# A nanobody against a bacterial HPr domain

A leucine, set between an isoleucine and an aspartate on a helix, marked this site on a bacterial HPr domain-containing protein. Nearby lay another helix bearing two arginines, and a strand leading into a short loop.

Target sequence: MKPLEKELTVNNPNGVHGRVASHLARIAGTYDATVHIVYEKTAIDCTAILDVLSMGLVYGTRLKIRIGGRERKKAMAEVEKLFFRRDDP

Starting nanobody: QVQLVESGGGLVQAGGSLRLSCAASGRTFSLDEMGWFRQAPGKEREFVAAINLSRGRTYYADSVKGRFTISRDNAKNTVYLQMNSLKPEDTAVYYCAAIDLDVVYDYPDVWAYWGQGTQVTVSS

Predicted complex (target, then binder):
């Protein structure tokens, strides 16, 4: 089963801070899917909120989201909505 | 809605070992990570170790790598810190802390819950 990959931009002016990171971790844990952020040759499992926060993903950062698993399309749709937001979730 | 209770602290000679426990109770379903911080007299609180409860990913401060091991028992909502090869500079109050995905506030960090602390004293 081939993973989905999509390039997304961080649209939140405060970056991927605690509130955004916690919603991303919830999406990663909700679906039958494995959600990774790929940035600067590093792939981070989004269930690991401390790794996500440590990446320092600021407003305007371009990154890839890689999602595998049976529900990868549903998870990707939720991740896209989260990254498209300009306000805190 | 979540209480954290540490145990296992005490007095030990340098080179010795202690095992700390932190039991979580209350609404624990949305806890993402649990970990340990410590604070020595006159110093800022510093991170020691953490574990992701769903996938088991662990984190350690450089000063404790190779000597301390964090582990979890999700059935008991408990994390453990095995501290080996203890040094006098490990002397501190050790605090358990947790990250809760349901609690999203304008906090400077994500650690929402804190225990009362347990004293660890390492004598030379």
């Amino acid at each position: 089963m081939k993973p989905l990959e999509k390039e997304l931009t961080v649209n939140n002016p405060n970056g991927v801070h605690g509130r955004v990171a916690s919603h991303l971790a919830r999406i990663a844990g909700t679906y039958d899917a494995t959600v990774h952020i790929v940035y600067e040759k590093t792939a981070i499992d989004c269930t690991a909120i401390l790794d996500v926060l440590s990446m320092g993903l600021v407003y305007g950062t371009r990154l890839k989201i890689r999602i595998g698993g049976r529900e990868r399309k549903k998870a990707m749709a939720e991740v896209e909505k989260l990254f498209f937001r300009r306000d805190d979730p | 809605q979540v209480q954290l209770v540490e145990s296992g602290g005490g007095l030990v000679q340098a080179g010795g070992s202690l095992r700390l426990s932190c039991a979580a109770s209350g609404r624990t379903f949305s806890l993402d990570e649990m970990g340990w911080f410590r604070q020595a007299p006159g110093k800022e609180r510093e991170f020691v170790a953490a574990i992701n409860l769903s996938r088991g990913r662990t984190y350690y401060a450089d000063s404790v790598k190779g000597r301390f091991t964090i582990s979890r028992d999700n059935a008991k909502n408990t994390v453990y810190l095995q501290m080996n090869s203890l040094k006098p500079e490990d002397t501190a109050v050790y605090y358990c802390a947790a990250i809760d995905l349901d609690v999203v506030y304008d906090y400077p960090d994500v650690w929402a819950y804190w225990g009362q602390g347990t004293q660890v004293t390492v004598s030379s």

Numbering ran sequentially along each chain, without an antibody numbering scheme, and every swap was made in the binder. All structures and outcomes came from computation, not from experiment.

## The charged rim and the Leu50 patch

The first candidate combined p.Arg55His and p.Asp102Glu. Binder Arg55, in CDR2, had formed a salt bridge with target Asp45 and leaned on Thr47, while Asp102, in CDR3, had paired with target Arg26. Compared with the starting design, the swaps were predicted to reduce affinity greatly. No reliable pose emerged, and neither could be blamed separately.

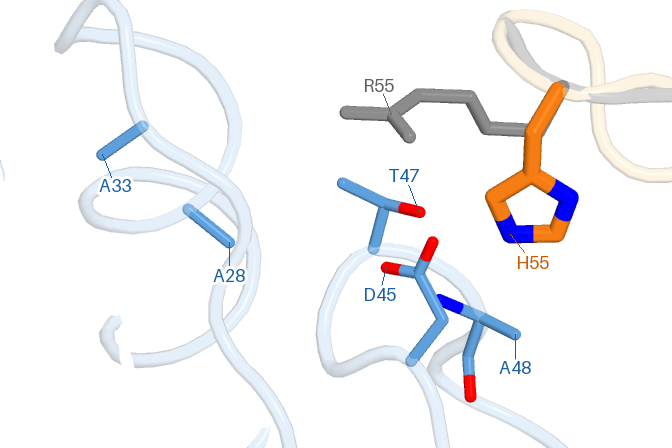
The p.Arg55His swap is overlaid on the earlier pose near target Asp45 and Thr47, with the old side chain gray, the new one orange and target residues blue. These views use one predicted model apiece and draw its polar contacts as dashes; some don't hold up in repeat predictions, and the text doesn't count them.

Next, p.Asp102Gln alone neutralized the partner of target Arg26. This sequence bound more loosely in the model. Gln102 only grazed Arg26, and although binder Tyr105 gained a backbone hydrogen bond to target Arg19, binder Glu33 and Arg55 lost contact with target Ile49 and Thr47, respectively. The salt bridge probably helped seat the whole binder.

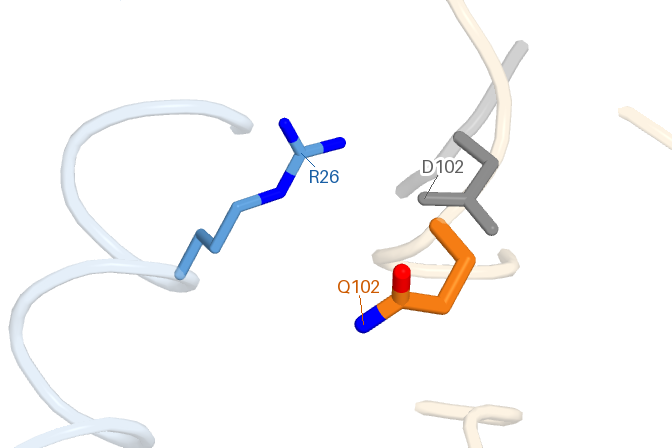
The p.Asp102Gln swap is shown with target Arg26.

Another candidate joined p.Glu33Leu, p.Arg55Lys and p.Trp111Tyr. Besides Arg55's salt bridge, these involved CDR1's Glu33, which had touched target Ile49 and Leu50 and hydrogen-bonded to their backbone, and CDR3's Trp111, which had rested on Leu50. The predicted result was a large setback. Without a dependable pose, the cause remained open.

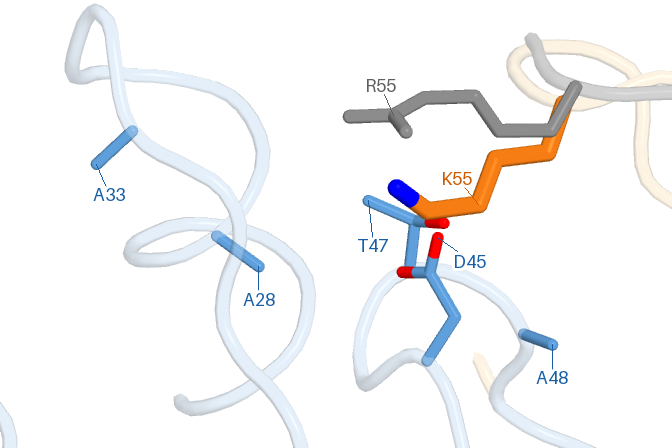
The p.Arg55Lys swap is overlaid on the earlier pose near target Asp45 and Thr47.

The swap p.Tyr59Arg replaced a CDR2 ring that had lain against target Leu50 and Asp51 and hydrogen-bonded to the latter. Predicted binding trailed that of the running best by far, and no trustworthy pose appeared. Arginine might have complemented Asp51, but tyrosine's combination of a nonpolar face and a hydroxyl apparently suited this spot better.

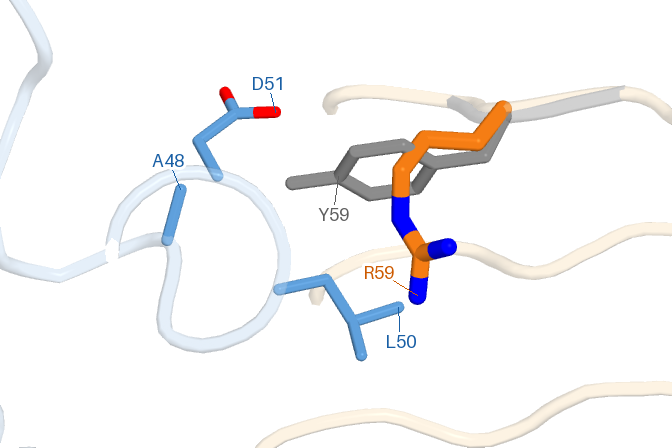
The p.Tyr59Arg swap is overlaid on the earlier pose near target Leu50 and Asp51.

## The Arg19 helix and neighboring contacts

In CDR3, p.Val104Leu lengthened a side chain that had only brushed target Ser22. It was predicted to enhance affinity and entered the running best. Leu104 settled against target Arg19, probably because its extra carbon provided the reach that valine lacked.

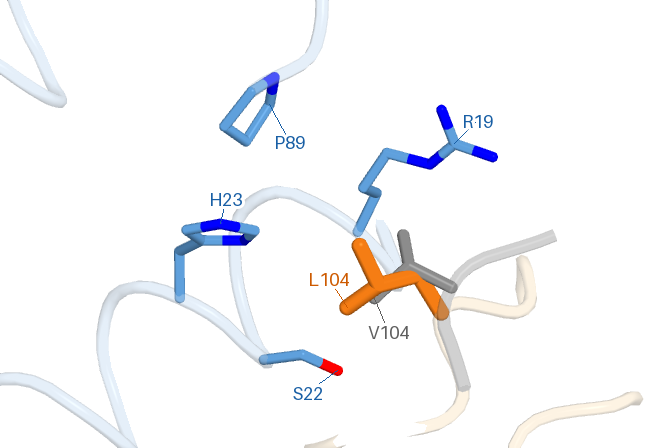
The p.Val104Leu swap is shown with target Arg19, Ser22 and His23.

Then p.Ile99Glu and p.Leu104Trp were tried together. Binder Ile99 had nestled against target Ile49 and Leu50, and Leu104 against Arg19. This sequence was computed to bind far more loosely, with no settled pose. Burying a charge on a nonpolar patch was a plausible cause, though the bulky tryptophan could also have contributed.

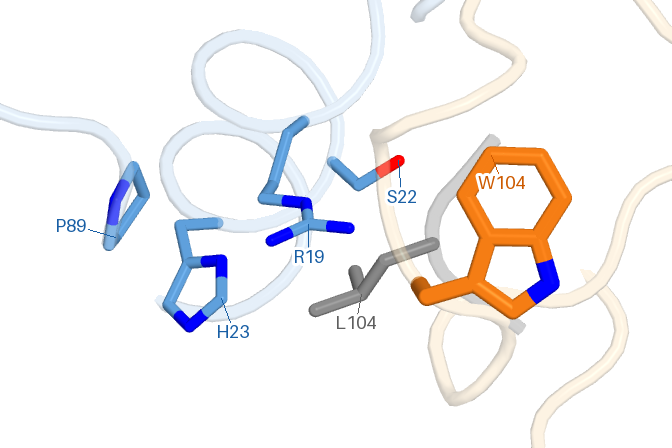
The p.Leu104Trp swap is overlaid on the earlier pose near target Arg19 and Ser22.

The following candidate carried p.Ala50Pro, p.Arg57Thr and p.Tyr105Gln. Binder Ala50 had skimmed target Leu50, Arg57 had formed a salt bridge with Asp51, and Tyr105 had grazed Gly18 and Arg19. In summary, the prediction was a severe setback. No credible pose was found; the missing charge or proline's backbone constraints might have been responsible.

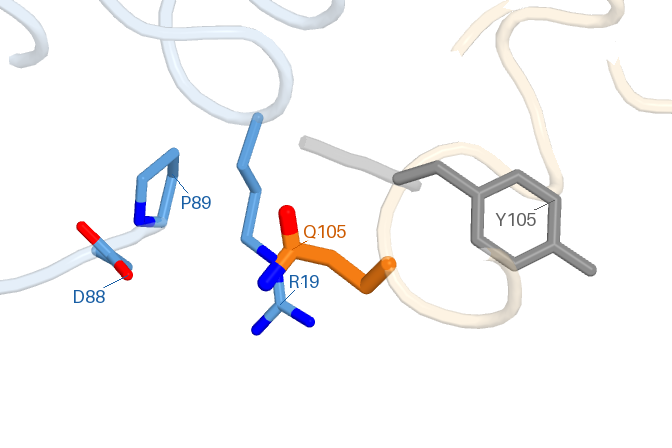
The p.Tyr105Gln swap is overlaid on the earlier pose near target Arg19, Asp88 and Pro89.

The set p.Asn52Asp, p.Arg57Lys and p.Tyr105Phe revisited two of those positions and altered CDR2's Asn52, which had hydrogen-bonded to the backbone of target Thr47. Modelled binding fell behind that of the running best. The nanobody adopted a different pose: Asp52 paired with target Lys74, Phe105 lay on Leu4, Glu5 and Lys6, and Lys57 had no stable partner. Changing the CDR2 contacts may have unseated it.

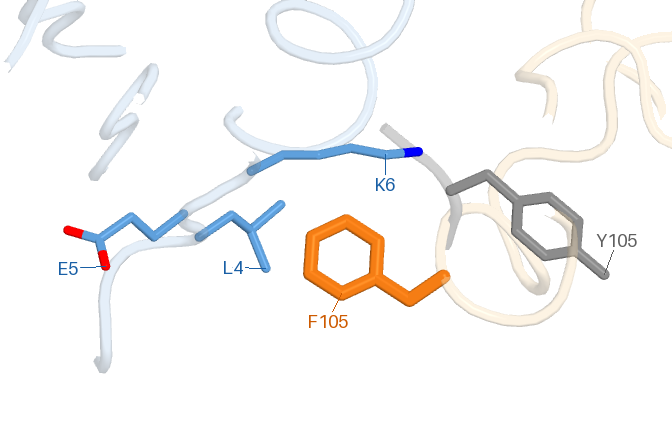
The p.Tyr105Phe swap is shown near target Leu4, Glu5 and Lys6, with the old binder overlaid on the new pose.

A single swap, p.Tyr105Met, replaced the ring that had grazed target Gly18 and Arg19. It was predicted to preserve affinity and was not kept. Met105 hydrogen-bonded to Arg19 backbone to backbone, an interaction requiring no particular side chain.

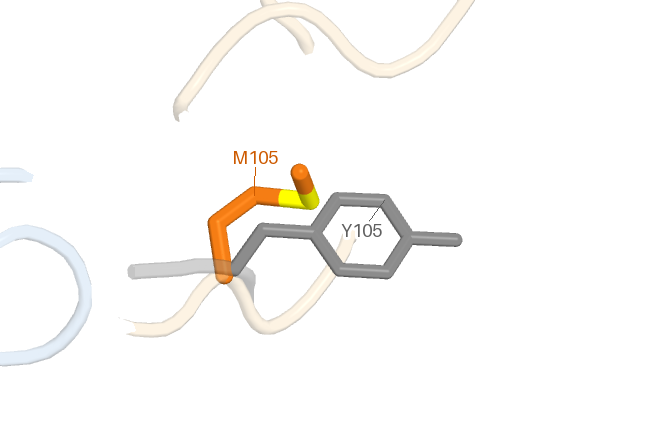
The p.Tyr105Met swap is shown, with no target residue close enough to draw.

## CDR1 and the Thr47 loop

One candidate paired p.Glu33Met with p.Arg55Gln. Binder Glu33 had touched target Ile49 and Leu50, hydrogen-bonding to the Ile49 backbone, while Arg55 had engaged Asp45 and Thr47. The sequence bound much more loosely in the model and lacked a reliable pose. Methionine could not replace that hydrogen bond well, but its effect was not isolated.

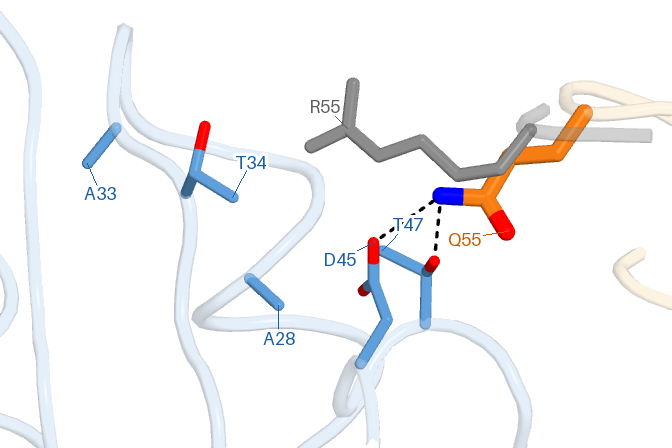
The p.Arg55Gln swap is shown with target Ala33, Asp45 and Thr47.

The swaps p.Asp32Asn and p.Glu33Thr removed neighboring CDR1 charges. Both old residues had touched target Ile49 and hydrogen-bonded to its backbone, and Glu33 had also reached Leu50. The predicted result was an improvement, and both were carried forward. Asn32 stayed against Ile49 but bonded to the Thr47 backbone, while Thr33 made only light contact. Binder Ser54 took over from Arg55 against Thr47, Arg55 bonded to the backbone of target Ala33, and Arg57 met Ala48. Less charge beside a nonpolar patch may have helped, though neither swap earned separate credit.

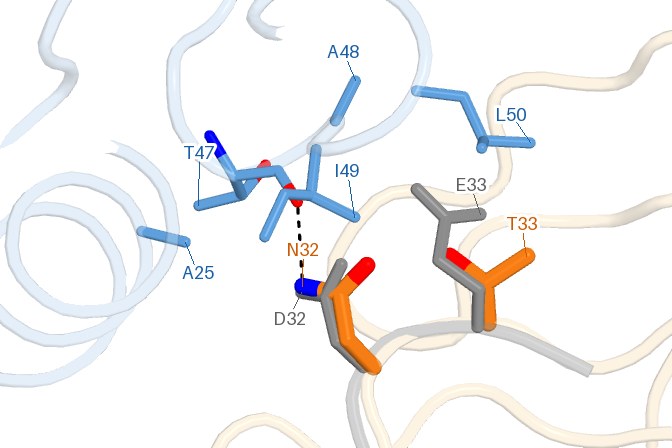
The p.Asp32Asn and p.Glu33Thr swaps are shown with target Thr47, Ile49 and Leu50.

## CDR3 across the helices

The swap p.Tyr107Gly removed a ring with no lasting target contact. Predicted binding surpassed that of the running best, so glycine stayed. Gly107 merely brushed target Gly18, but binder Tyr105 now rested on Ser22, while the recent contacts with target Ala33 and Ala48 disappeared. Glycine perhaps let the loop settle differently.

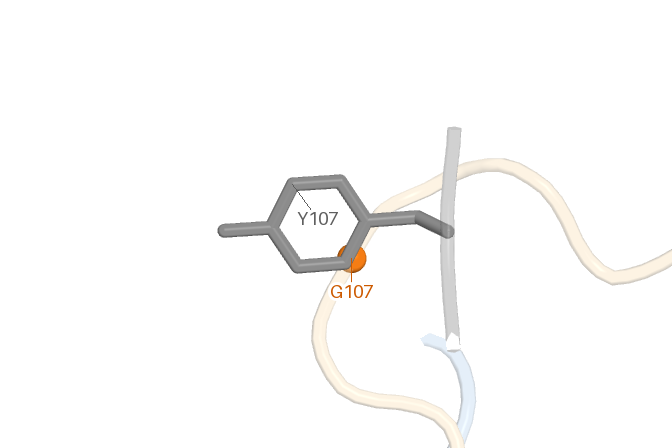
The p.Tyr107Gly swap is shown, with no target residue close enough to draw.

With p.Ile99Gly, the side chain lying against target Ile49 and Leu50 was deleted. This was predicted to reduce affinity sharply, and no dependable pose remained. In keeping with the earlier glutamate candidate, the position seemed to need nonpolar bulk.

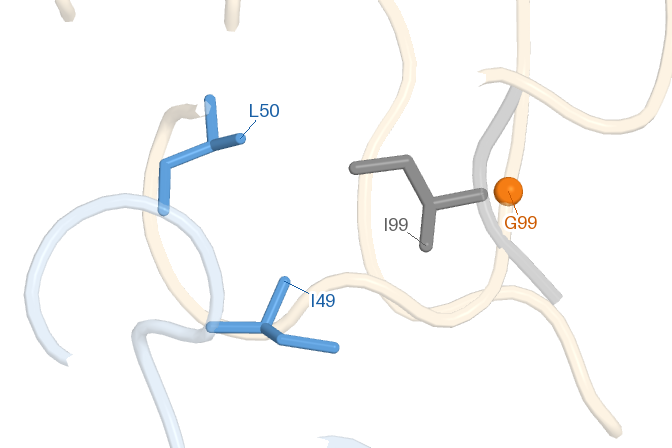
The p.Ile99Gly swap is overlaid on the earlier pose near target Ile49 and Leu50.

Next came p.Tyr105Met, p.Asp106Ser and p.Val110Leu. Binder Tyr105 had touched target Gly18 and Ser22 and bonded through its backbone to Arg19; Asp106 had formed a salt bridge with Arg19; Val110 had met Leu53. The sequence was computed to bind more tightly and became the running best. Met105 kept the backbone bond and stretched along Ser22, His23 and Arg26, Ser106 only grazed Arg19, and Leu110 remained on Leu53. Binder Leu104 gained contact with Gly18 and Ser22, and Arg57 regained Ala48. Broader packing probably outweighed the lost salt bridge, but methionine alone had earlier been neutral, so credit belonged to the set.

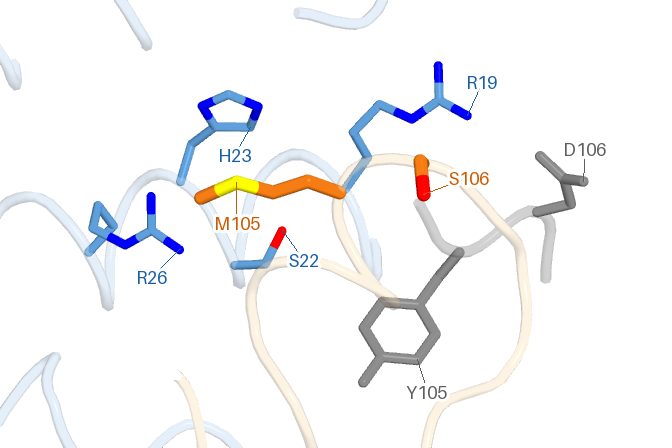
The p.Tyr105Met and p.Asp106Ser swaps are shown with target Arg19, Ser22, His23 and Arg26, with the old binder overlaid on the new pose.

The swap p.Leu101Trp enlarged a residue seated against target Ser22, Ala25 and Arg26. The prediction amounted to a major setback. Tryptophan touched the same residues, and binder Leu104 reached target Ile49, but Asp102 lost Arg26, Ile99 lost Ile49 and Arg57 lost Ala48. The large ring probably displaced its neighbors.

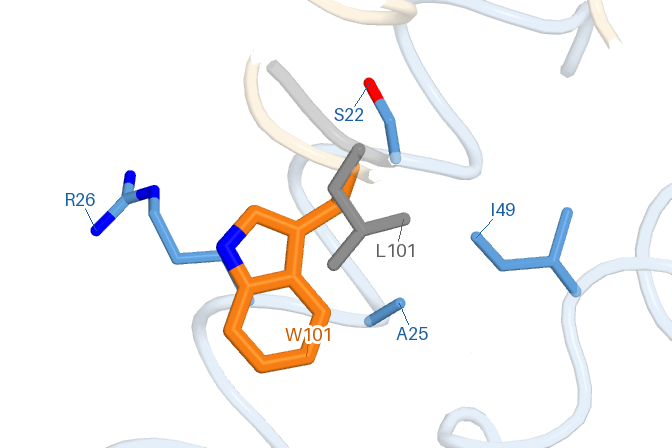
The p.Leu101Trp swap is shown with target Ser22, Ala25, Arg26 and Ile49.

Then p.Leu104Tyr replaced the leucine lying on target Gly18 and Ser22. Modelled binding trailed that of the running best. Tyr104 kept Gly18 but left Ser22 for Ile49 and Leu53. The new contacts did not explain the decline, though leucine may have fitted the helix more closely.

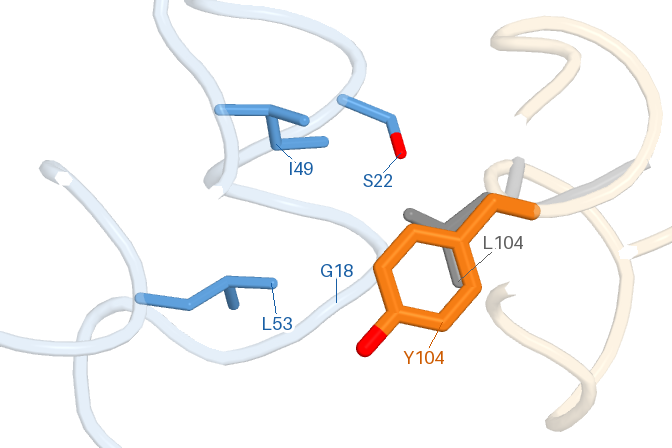
The p.Leu104Tyr swap is shown with target Gly18, Ser22, Ile49 and Leu53.

## The Asp45 edge

The swap p.Arg55Leu removed the salt bridge partner of target Asp45. It was predicted to leave affinity about unchanged and was not adopted. Leu55 lay against Asp45, Thr47 and Ala48, while binder Ser54, Arg57 and Trp111 lost their contacts with Thr47, Ala48 and Leu50, respectively. Packing apparently could substitute for the salt bridge, which cautioned against blaming its loss alone for earlier setbacks.

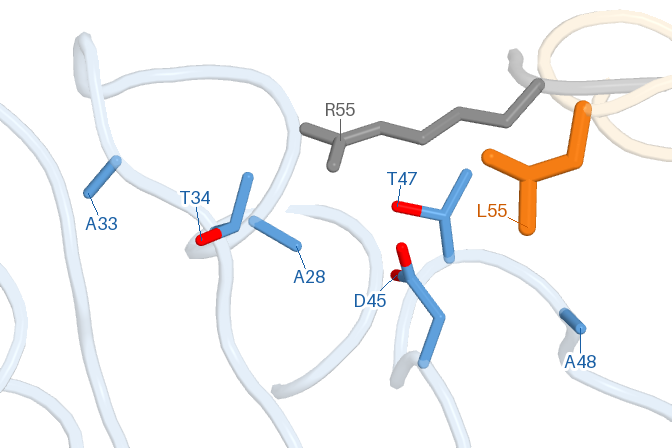
The p.Arg55Leu swap is shown with target Asp45, Thr47 and Ala48.

## What the target wanted

The best design carried p.Asp32Asn, p.Glu33Thr, p.Val104Leu, p.Tyr105Met, p.Asp106Ser, p.Tyr107Gly and p.Val110Leu. Its predicted binding far exceeded that of the start, with a confidently modelled interface.

Final nanobody: QVQLVESGGGLVQAGGSLRLSCAASGRTFSLNTMGWFRQAPGKEREFVAAINLSRGRTYYADSVKGRFTISRDNAKNTVYLQMNSLKPEDTAVYYCAAIDLDVLMSGPDLWAYWGQGTQVTVSS

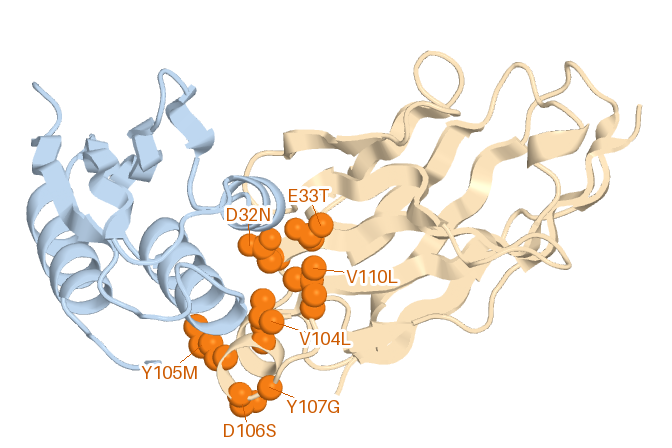
The whole final complex is shown with the target pale blue, the binder pale orange and side chains that differ from the start as orange spheres.

The predictions favored nonpolar cover for target Ile49, Leu50 and Leu53, supplied by binder Ile99, Tyr59, Leu110 and Trp111, with Ile99 and Tyr59 the most directly tested. Along the helix from target Gly18 to Arg26, they favored leucines at binder positions 101 and 104, methionine at 105 within its set, and glycine at 107.

At the rim, they favored binder Asp102 opposite target Arg26 and the neutral, polar pair Asn32 and Thr33. Binder Asn52 at the Thr47 backbone and Arg57 at Asp51 seemed worth keeping, though neither was tested alone, while position 55 accepted arginine or leucine. The changes to avoid, by these predictions, were stripping away Ile99's side chain, trading Tyr59 for arginine, neutralizing Asp102, and putting large aromatic rings at 101 or 104.